Fitting a nanobody to a bacterial methyltransferase

The site on this bacterial methyltransferase poses a mixed chemical problem. An alanine-rich helix and nearby strand residues offer nonpolar surface, bordered by an arginine, a glutamate, and a loop bearing histidine and tyrosine. A binder has to cover the greasy part while accommodating both charges and the loop's polar backbone.

Target sequence: MSNDTATATTTQSTWVASGPAGAVGSIHRTGDGFAIRVGREADYHGAYPTLDVAKRAMHAALGPGADRPEFTEH

Starting nanobody: QVQLVESGGGLVQAGGSLRLACIASGRYFVLYDVAWFRQAPGKEREFVAAIEWDGEKTYYGESVKGRFTISRDNAKNTVYLQMNRLKPEDTAVYFCAARQPTSLSPRDESAYSFWGQGTQVTVSS

Backbone model:
Amino acid sequence: MSNDTATATTTQSTWVASGPAGAVGSIHRTGDGFAIRVGREADYHGAYPTLDVAKRAMHAALGPGADRPEFTEH
Amino acid sequence: QVQLVESGGGLVQAGGSLRLACIASGRYFVLYDVAWFRQAPGKEREFVAAIEWDGEKTYYGESVKGRFTISRDNAKNTVYLQMNRLKPEDTAVYFCAARQPTSLSPRDESAYSFWGQGTQVTVSS
């Protein structure tokens, strides 16, 4: 049903962003949208309307010239 | 955490222009939606304009639409408000505010968690 069905499949709730040296952050589906966590930050940021927008926000947070991370669903 | 400082306010004659800047410090300003609000003496604070974190959407209060333009330069951690054809009714303290993206209306001041101290704009007739 959507890669976003909640309690029955945890793989639709979390995506790990990976760069060349390992994980650079994660995206979590929330009740209000998609929240991102960049690097080792403790808190999640925002409520992005779609996964694609959250991925763009993650990429922007890595800074100018950063490669787009690879995202792996859990 | 984001800290915001407004600049560019001042005295200007009616029909003139001013450009306000909201200069941010703190990490990840590129991820914040930013808005301008204003408050004239004895009046409630009023929404002026907003711009989303990625610049894809802008919003304007009805009284400023067509005269004011909001823009952002993420390389400089700055959001601008270009104010043209100023009227005495635009006289107010202008505040910039920032929020994490959310489903709340961009016009809703309660959606904004970080606020500058404000800059005075005075438009003489």

All structures and outcomes here are a model's predictions, unverified by experiment. Numbering runs sequentially along each chain, without an antibody scheme. Every replacement is in the binder, and each candidate is built from the working design, which changes only when a candidate outperforms it.

Q: What do Y to F at position 32 and D to E at position 54 mean for binding?

A: Predicted binding is reduced. In CDR1, binder Y32 rests on target H45, whereas F32, lacking the hydroxyl, finds no steady partner. In CDR2, the longer E54 keeps the salt bridge to target R56, but binder W53 stops packing on that arginine. Either replacement could be responsible.

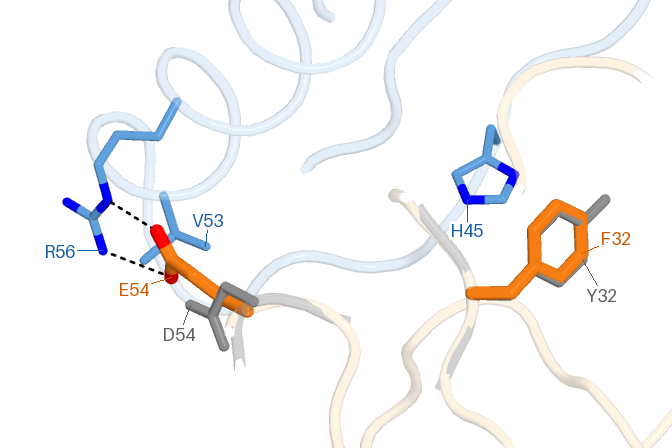
Y to F at position 32 and D to E at position 54 near target H45, V53 and R56, with old side chains gray, new ones orange and the target blue. Dashes in these pictures mark polar contacts in a single prediction; some don't hold up in repeat predictions, and the text doesn't count them.

Q: Do Y to S at position 32 and Q to S at position 100 undermine the working design?

A: Yes, severely, the model predicts. Binder Y32 and CDR3's Q100 both lie against target H45, and Q100 hydrogen-bonds to it and to the target's G46 backbone. Serines may be too short to reach, though no reliable pose emerges to show this.

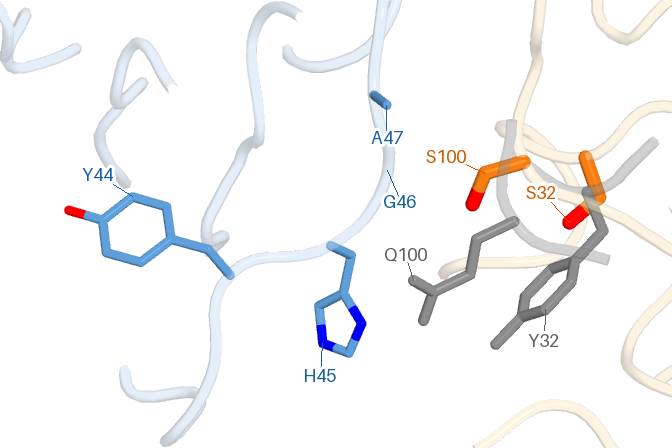
Y to S at position 32 and Q to S at position 100, with target H45 and G46.

Q: With R to Y at position 27 and Y to S at position 28, is binding tightened or loosened?

A: Greatly loosened, by the look of the prediction. Binder R27 only grazes target E41, while Y28 covers target V38, E41 and A61. The candidate cannot be placed with confidence, and lost nonpolar cover is one possible reason.

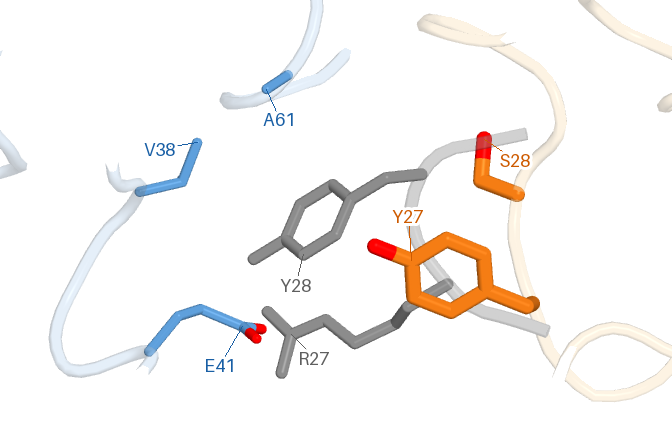
R to Y at position 27 and Y to S at position 28, laid onto the earlier pose beside target V38, E41 and A61.

Q: What is the consequence of D to Y at position 54?

A: Computed binding falls sharply. Binder D54 forms a salt bridge with target R56, which a neutral ring cannot do. No dependable pose remains, suggesting that this position needs an acid or cannot hold the bulk.

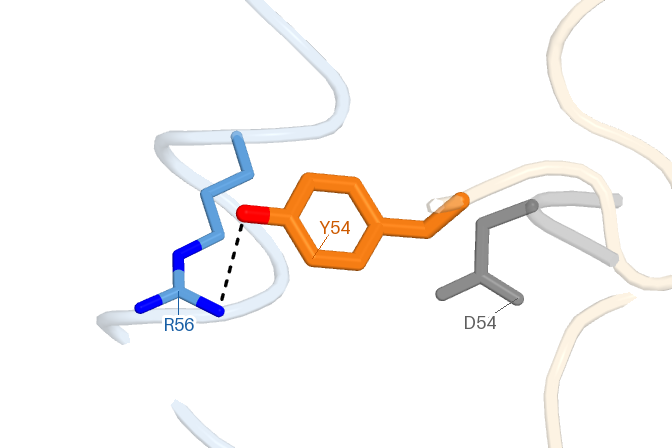
D to Y at position 54, with target R56.

Q: Does W to Y at position 53 undercut what the working design does well?

A: Yes, the predicted loss is large. Binder W53 spans target Y48, R56 and A57. With tyrosine the placement becomes uncertain, so a smaller aromatic ring seems a poor substitute for the broad indole.

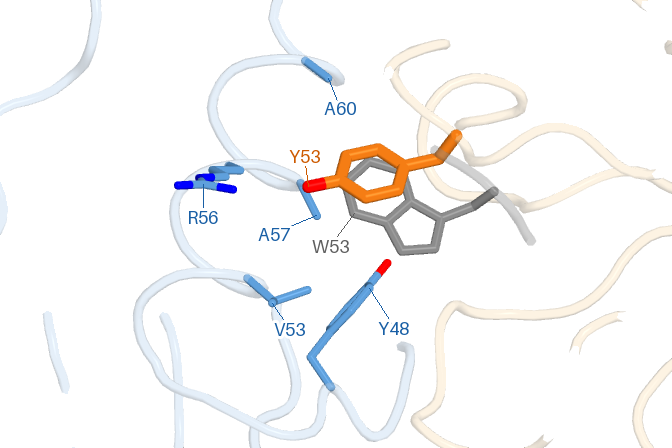
W to Y at position 53, with target Y48, R56 and A57.

Q: Do L to M at position 31 and Q to Y at position 100 tighten or loosen binding?

A: They loosen it greatly in the model. Binder L31 packs against target H45, A57 and A61, and its backbone hydrogen-bonds to H45, a partner it shares with Q100. The new pair yields no trustworthy pose, and their effects cannot be separated.

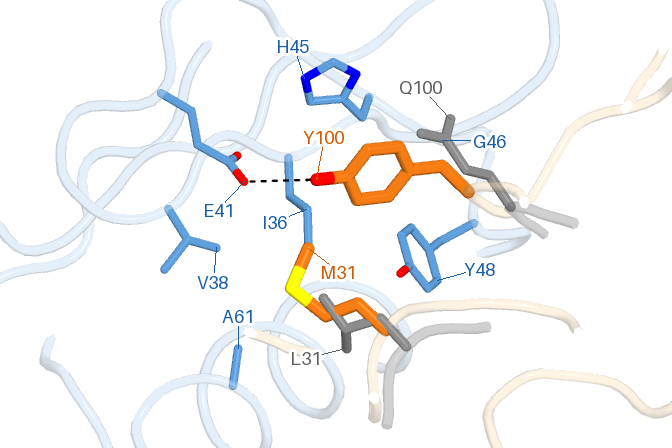
L to M at position 31 and Q to Y at position 100, with target H45, G46 and A61.

Q: How do D to E at position 54 and P to H at position 101 affect binding?

A: Predicted binding is enhanced. In CDR3, binder H101 keeps proline's backbone-to-backbone hydrogen bond with target A47 and its packing on target Y48. Binder E54 now only brushes target R56, and Q100 loses its hydrogen bond to target H45. These contacts do not explain the gain, and both replacements enter the working design.

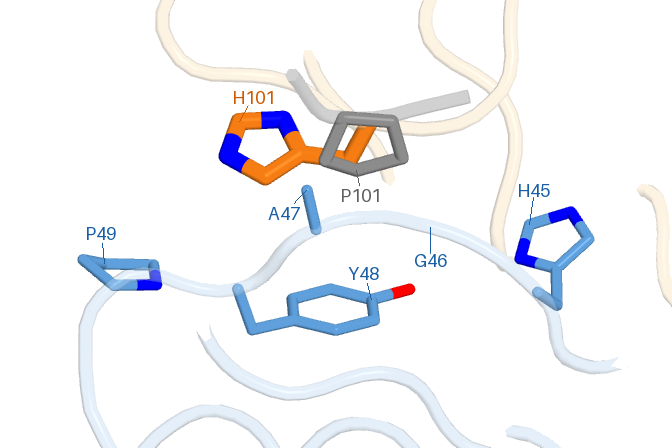
P to H at position 101, with target A47 and Y48.

Q: Do L to F at position 31 and E to G at position 56 undermine the working design?

A: Yes, heavily, according to the model. Binder L31 now sits among target I36, H45, A57 and A61, while binder E56, in CDR2, hardly reaches target R56. No clear pose results. Phenylalanine might crowd the site, or glycine might slacken the loop.

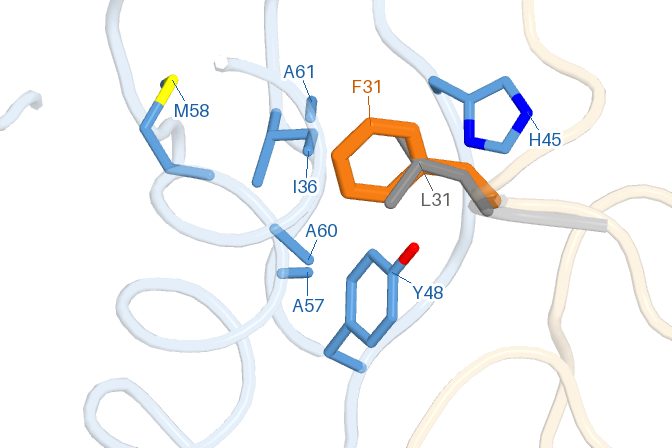
L to F at position 31, laid onto the earlier pose among target I36, H45, A57 and A61.

Q: With Y to L at position 28 and E to L at position 56, is binding tighter or looser?

A: Tighter, by the look of the model. Binder L28 gives up tyrosine's contact with target E41 but keeps target V38 and A61, nonpolar partners that suit leucine. Binder L56 has no steady contact, where glutamate skimmed target R56. Neither can be credited alone, and both join the working design.

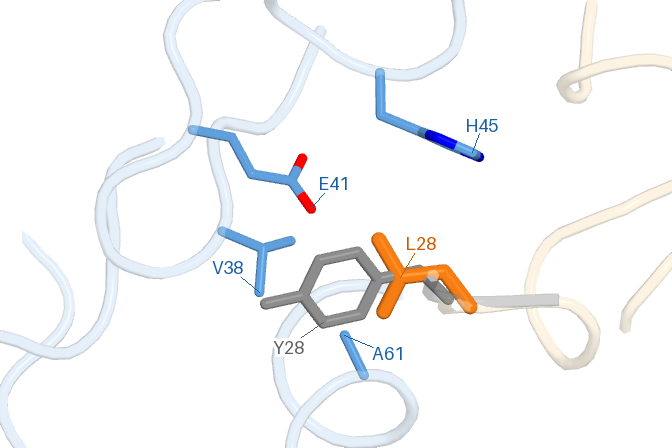
Y to L at position 28, with target V38, E41 and A61.

Q: What follows from H to L at position 101?

A: Predicted binding is much reduced. Binder L101 packs on target Y48 and P49 but loses the backbone hydrogen bond to target A47. Although binder E54 gains packing on target R56, binder L28 leaves target A61 and W53 leaves target Y48. Leucine appears to shift how the nanobody sits.

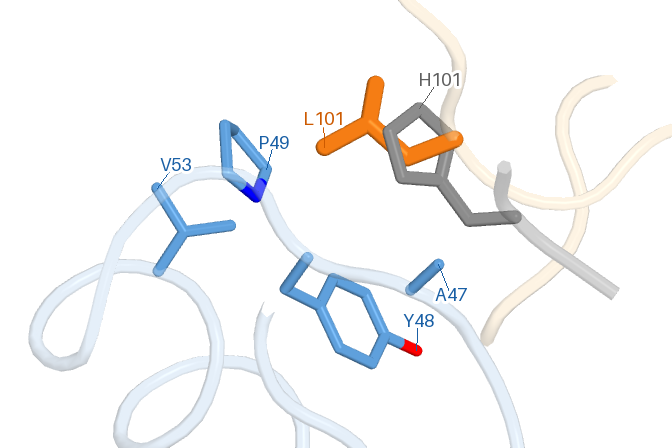
H to L at position 101, with target A47, Y48 and P49.

Q: Do L to G at position 28 and Y to Q at position 32 erode the working design's hold?

A: Yes, a steep decline is predicted. Glycine has no side chain to cover target V38 and A61, and glutamine removes the ring lying on target H45. Either could matter, but the pose is too uncertain to tell.

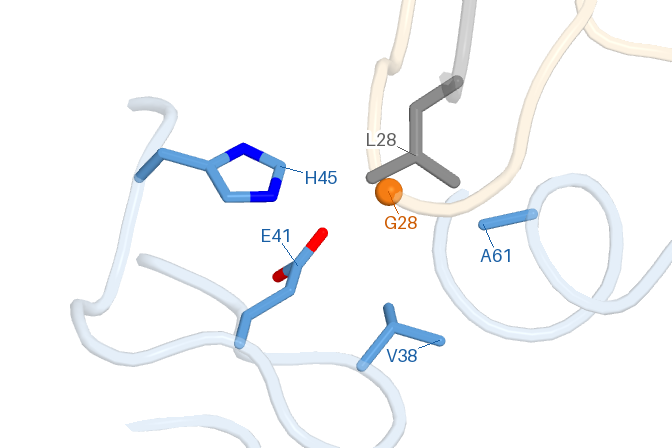
L to G at position 28, with target V38 and A61.

Q: Does Y to R at position 32 tighten or loosen binding?

A: It loosens computed binding greatly. Binder Y32 leans on target H45, whereas R32 makes no lasting contact. A flexible, charged chain may support this region less well than tyrosine does.

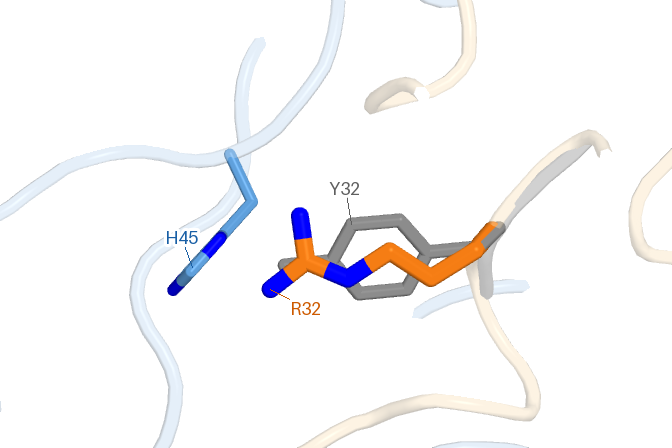
Y to R at position 32, with target H45.

Q: What does L to P at position 28 do to binding?

A: It is expected to weaken it greatly. Binder P28 loses target V38 and scarcely reaches target A61. Binder Q100 regains its hydrogen bond to target H45, but L31 and Y32 stop packing there. Proline's short, rigid ring may both uncover the patch and reshape CDR1.

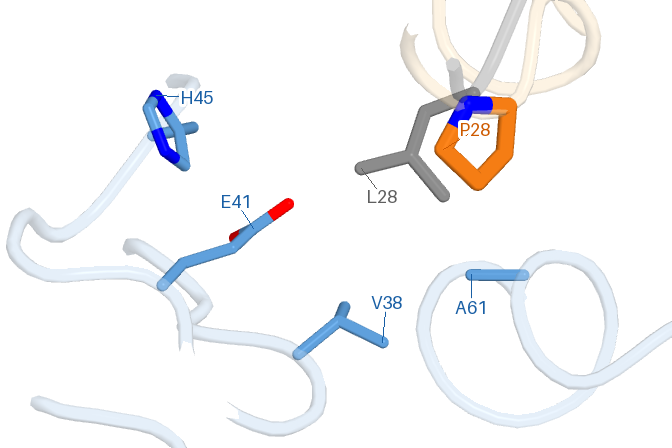
L to P at position 28, with target V38, H45 and A61.

Q: Does S to G at position 103 undermine the working design?

A: No, it keeps pace in the prediction. Either residue at this CDR3 position only grazes target A47, so the serine hydroxyl seems to add little. The working design retains serine.

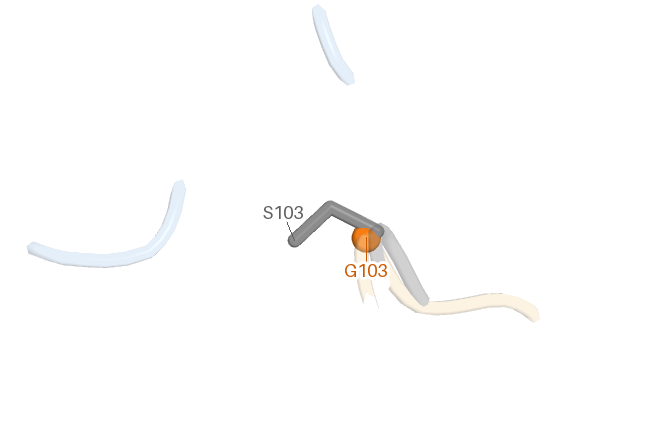
S to G at position 103, with no target residue close enough to be drawn.

Q: With W to F at position 53 and Q to L at position 100, does binding tighten or loosen?

A: It loosens greatly, the model suggests, and no convincing pose is found. Phenylalanine offers less surface to target Y48, R56 and A57, while leucine's side chain cannot supply glutamine's hydrogen bond to the target's G46 backbone. Both may contribute.

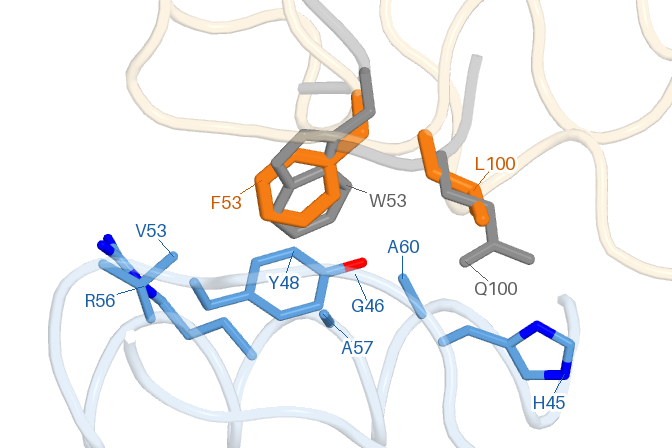
W to F at position 53 and Q to L at position 100, with target G46, Y48, R56 and A57.

Q: How does W to L at position 53 affect binding?

A: Predicted binding drops sharply. Of tryptophan's partners, binder L53 keeps only target A57. Binder L28 also leaves target A61, and E54 loses the salt bridge it makes with target R56 in the working design. The indole's breadth seems to steady other contacts too.

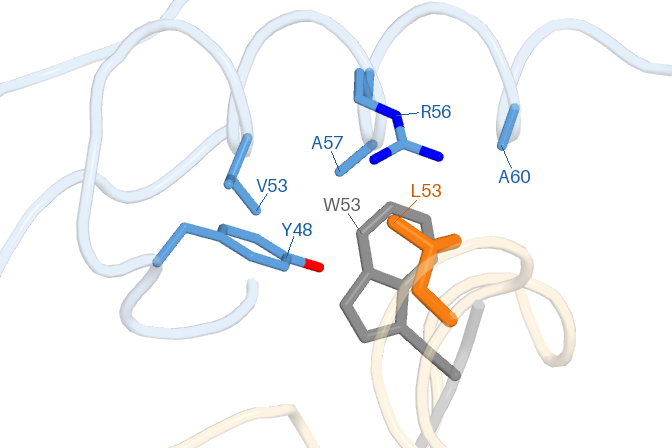
W to L at position 53, with target Y48, R56 and A57.

Q: Does L to T at position 31 undercut the working design?

A: Yes, by a wide computed margin. Binder T31 keeps target A57, trades H45 for A61 and makes a backbone hydrogen bond to target Y48, while binder L28 picks up target E41. However, binder R27 loses a salt bridge to E41, Y32 leaves target H45, and Q100 loses its bond to target G46. The smaller, polar residue apparently settles the loops less favorably.

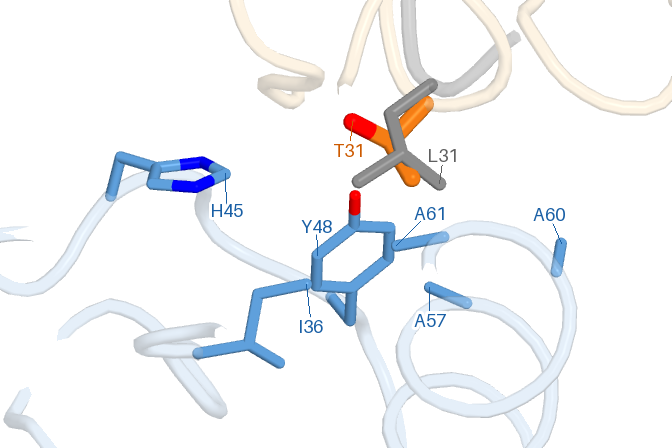
L to T at position 31, with target H45, Y48, A57 and A61.

Q: Do V to R at position 30 and L to W at position 31 tighten or loosen binding?

A: They loosen it greatly in the model, leaving no credible pose. Binder V30 rests on target A60, and L31 on target H45 and A57. Added charge and bulk may both fit poorly against this alanine-rich helix.

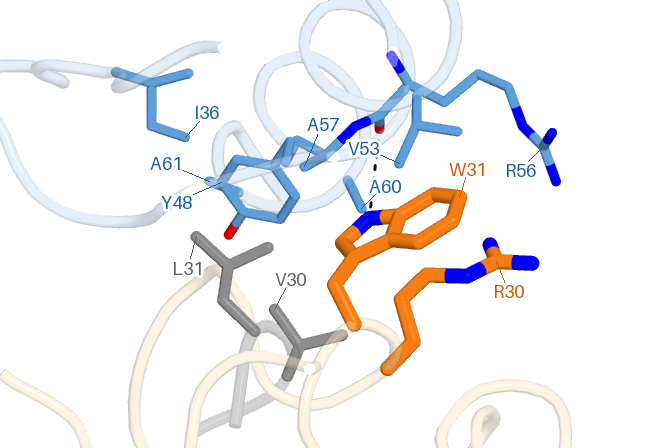
V to R at position 30 and L to W at position 31, with target A57, A60 and A61.

Q: What is the consequence of Q to R at position 100?

A: Predicted binding is enhanced. Binder R100 gives up the hydrogen bond to target G46, keeps packing on target H45 and forms a salt bridge with target E41. Binder R27 loses its own bridge to E41, and L31 and Y32 leave H45. Arginine's length and charge plausibly let it serve both target residues, and it is carried forward.

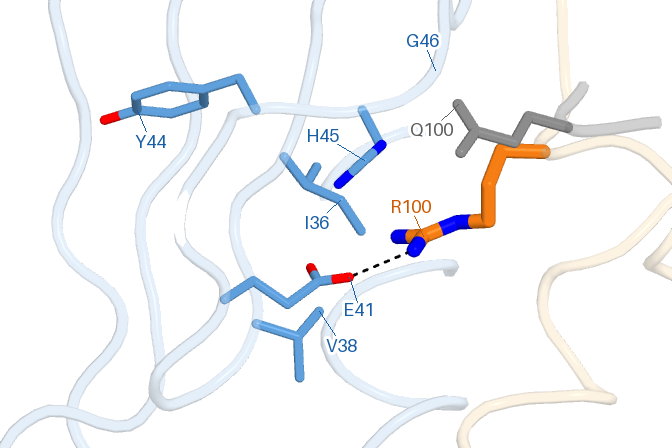
Q to R at position 100, with target E41, H45 and G46.

The best design carries L28, E54, L56, R100 and H101. It is predicted to bind far better than the start, with a confidently modelled interface.

Final sequence: QVQLVESGGGLVQAGGSLRLACIASGRLFVLYDVAWFRQAPGKEREFVAAIEWEGLKTYYGESVKGRFTISRDNAKNTVYLQMNRLKPEDTAVYFCAARRHTSLSPRDESAYSFWGQGTQVTVSS

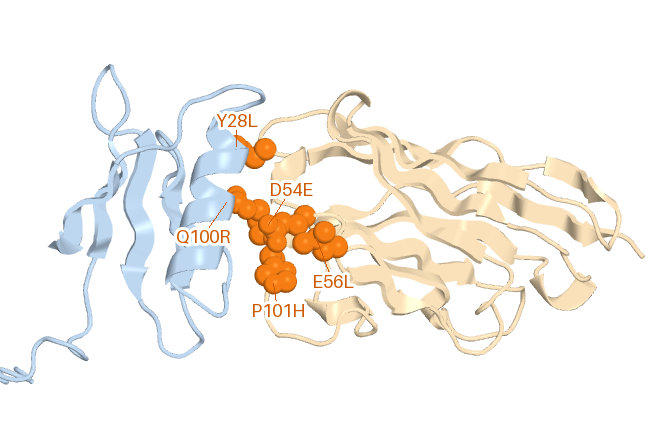
The whole final complex, with the target pale blue, the binder pale orange and side chains that differ from the start as orange spheres.

The predictions favor nonpolar cover in the middle of this site. Binder W53 supplies a broad ring across target Y48, R56 and A57. In CDR1, L28 covers target V38 and A61 and touches E41, V30 meets target A60, and L31 meets target A57 and A61.

At the edges they favor complementary charges, with an acid at binder position 54 for target R56 and arginine at 100 for target E41 and H45. Position 101 does best with a residue that preserves the backbone bond to target A47 while packing on Y48, as histidine does. Tyrosine is worth keeping at 32, although its final contacts do not show why, and 103 tolerates glycine.

The predictions argue against smaller side chains at 53, tyrosine at 54, proline at 28, threonine at 31, arginine at 32 and leucine at 101. Very small residues at 28 and bulky rings at 31 also look unfavorable, though they appear only alongside other replacements.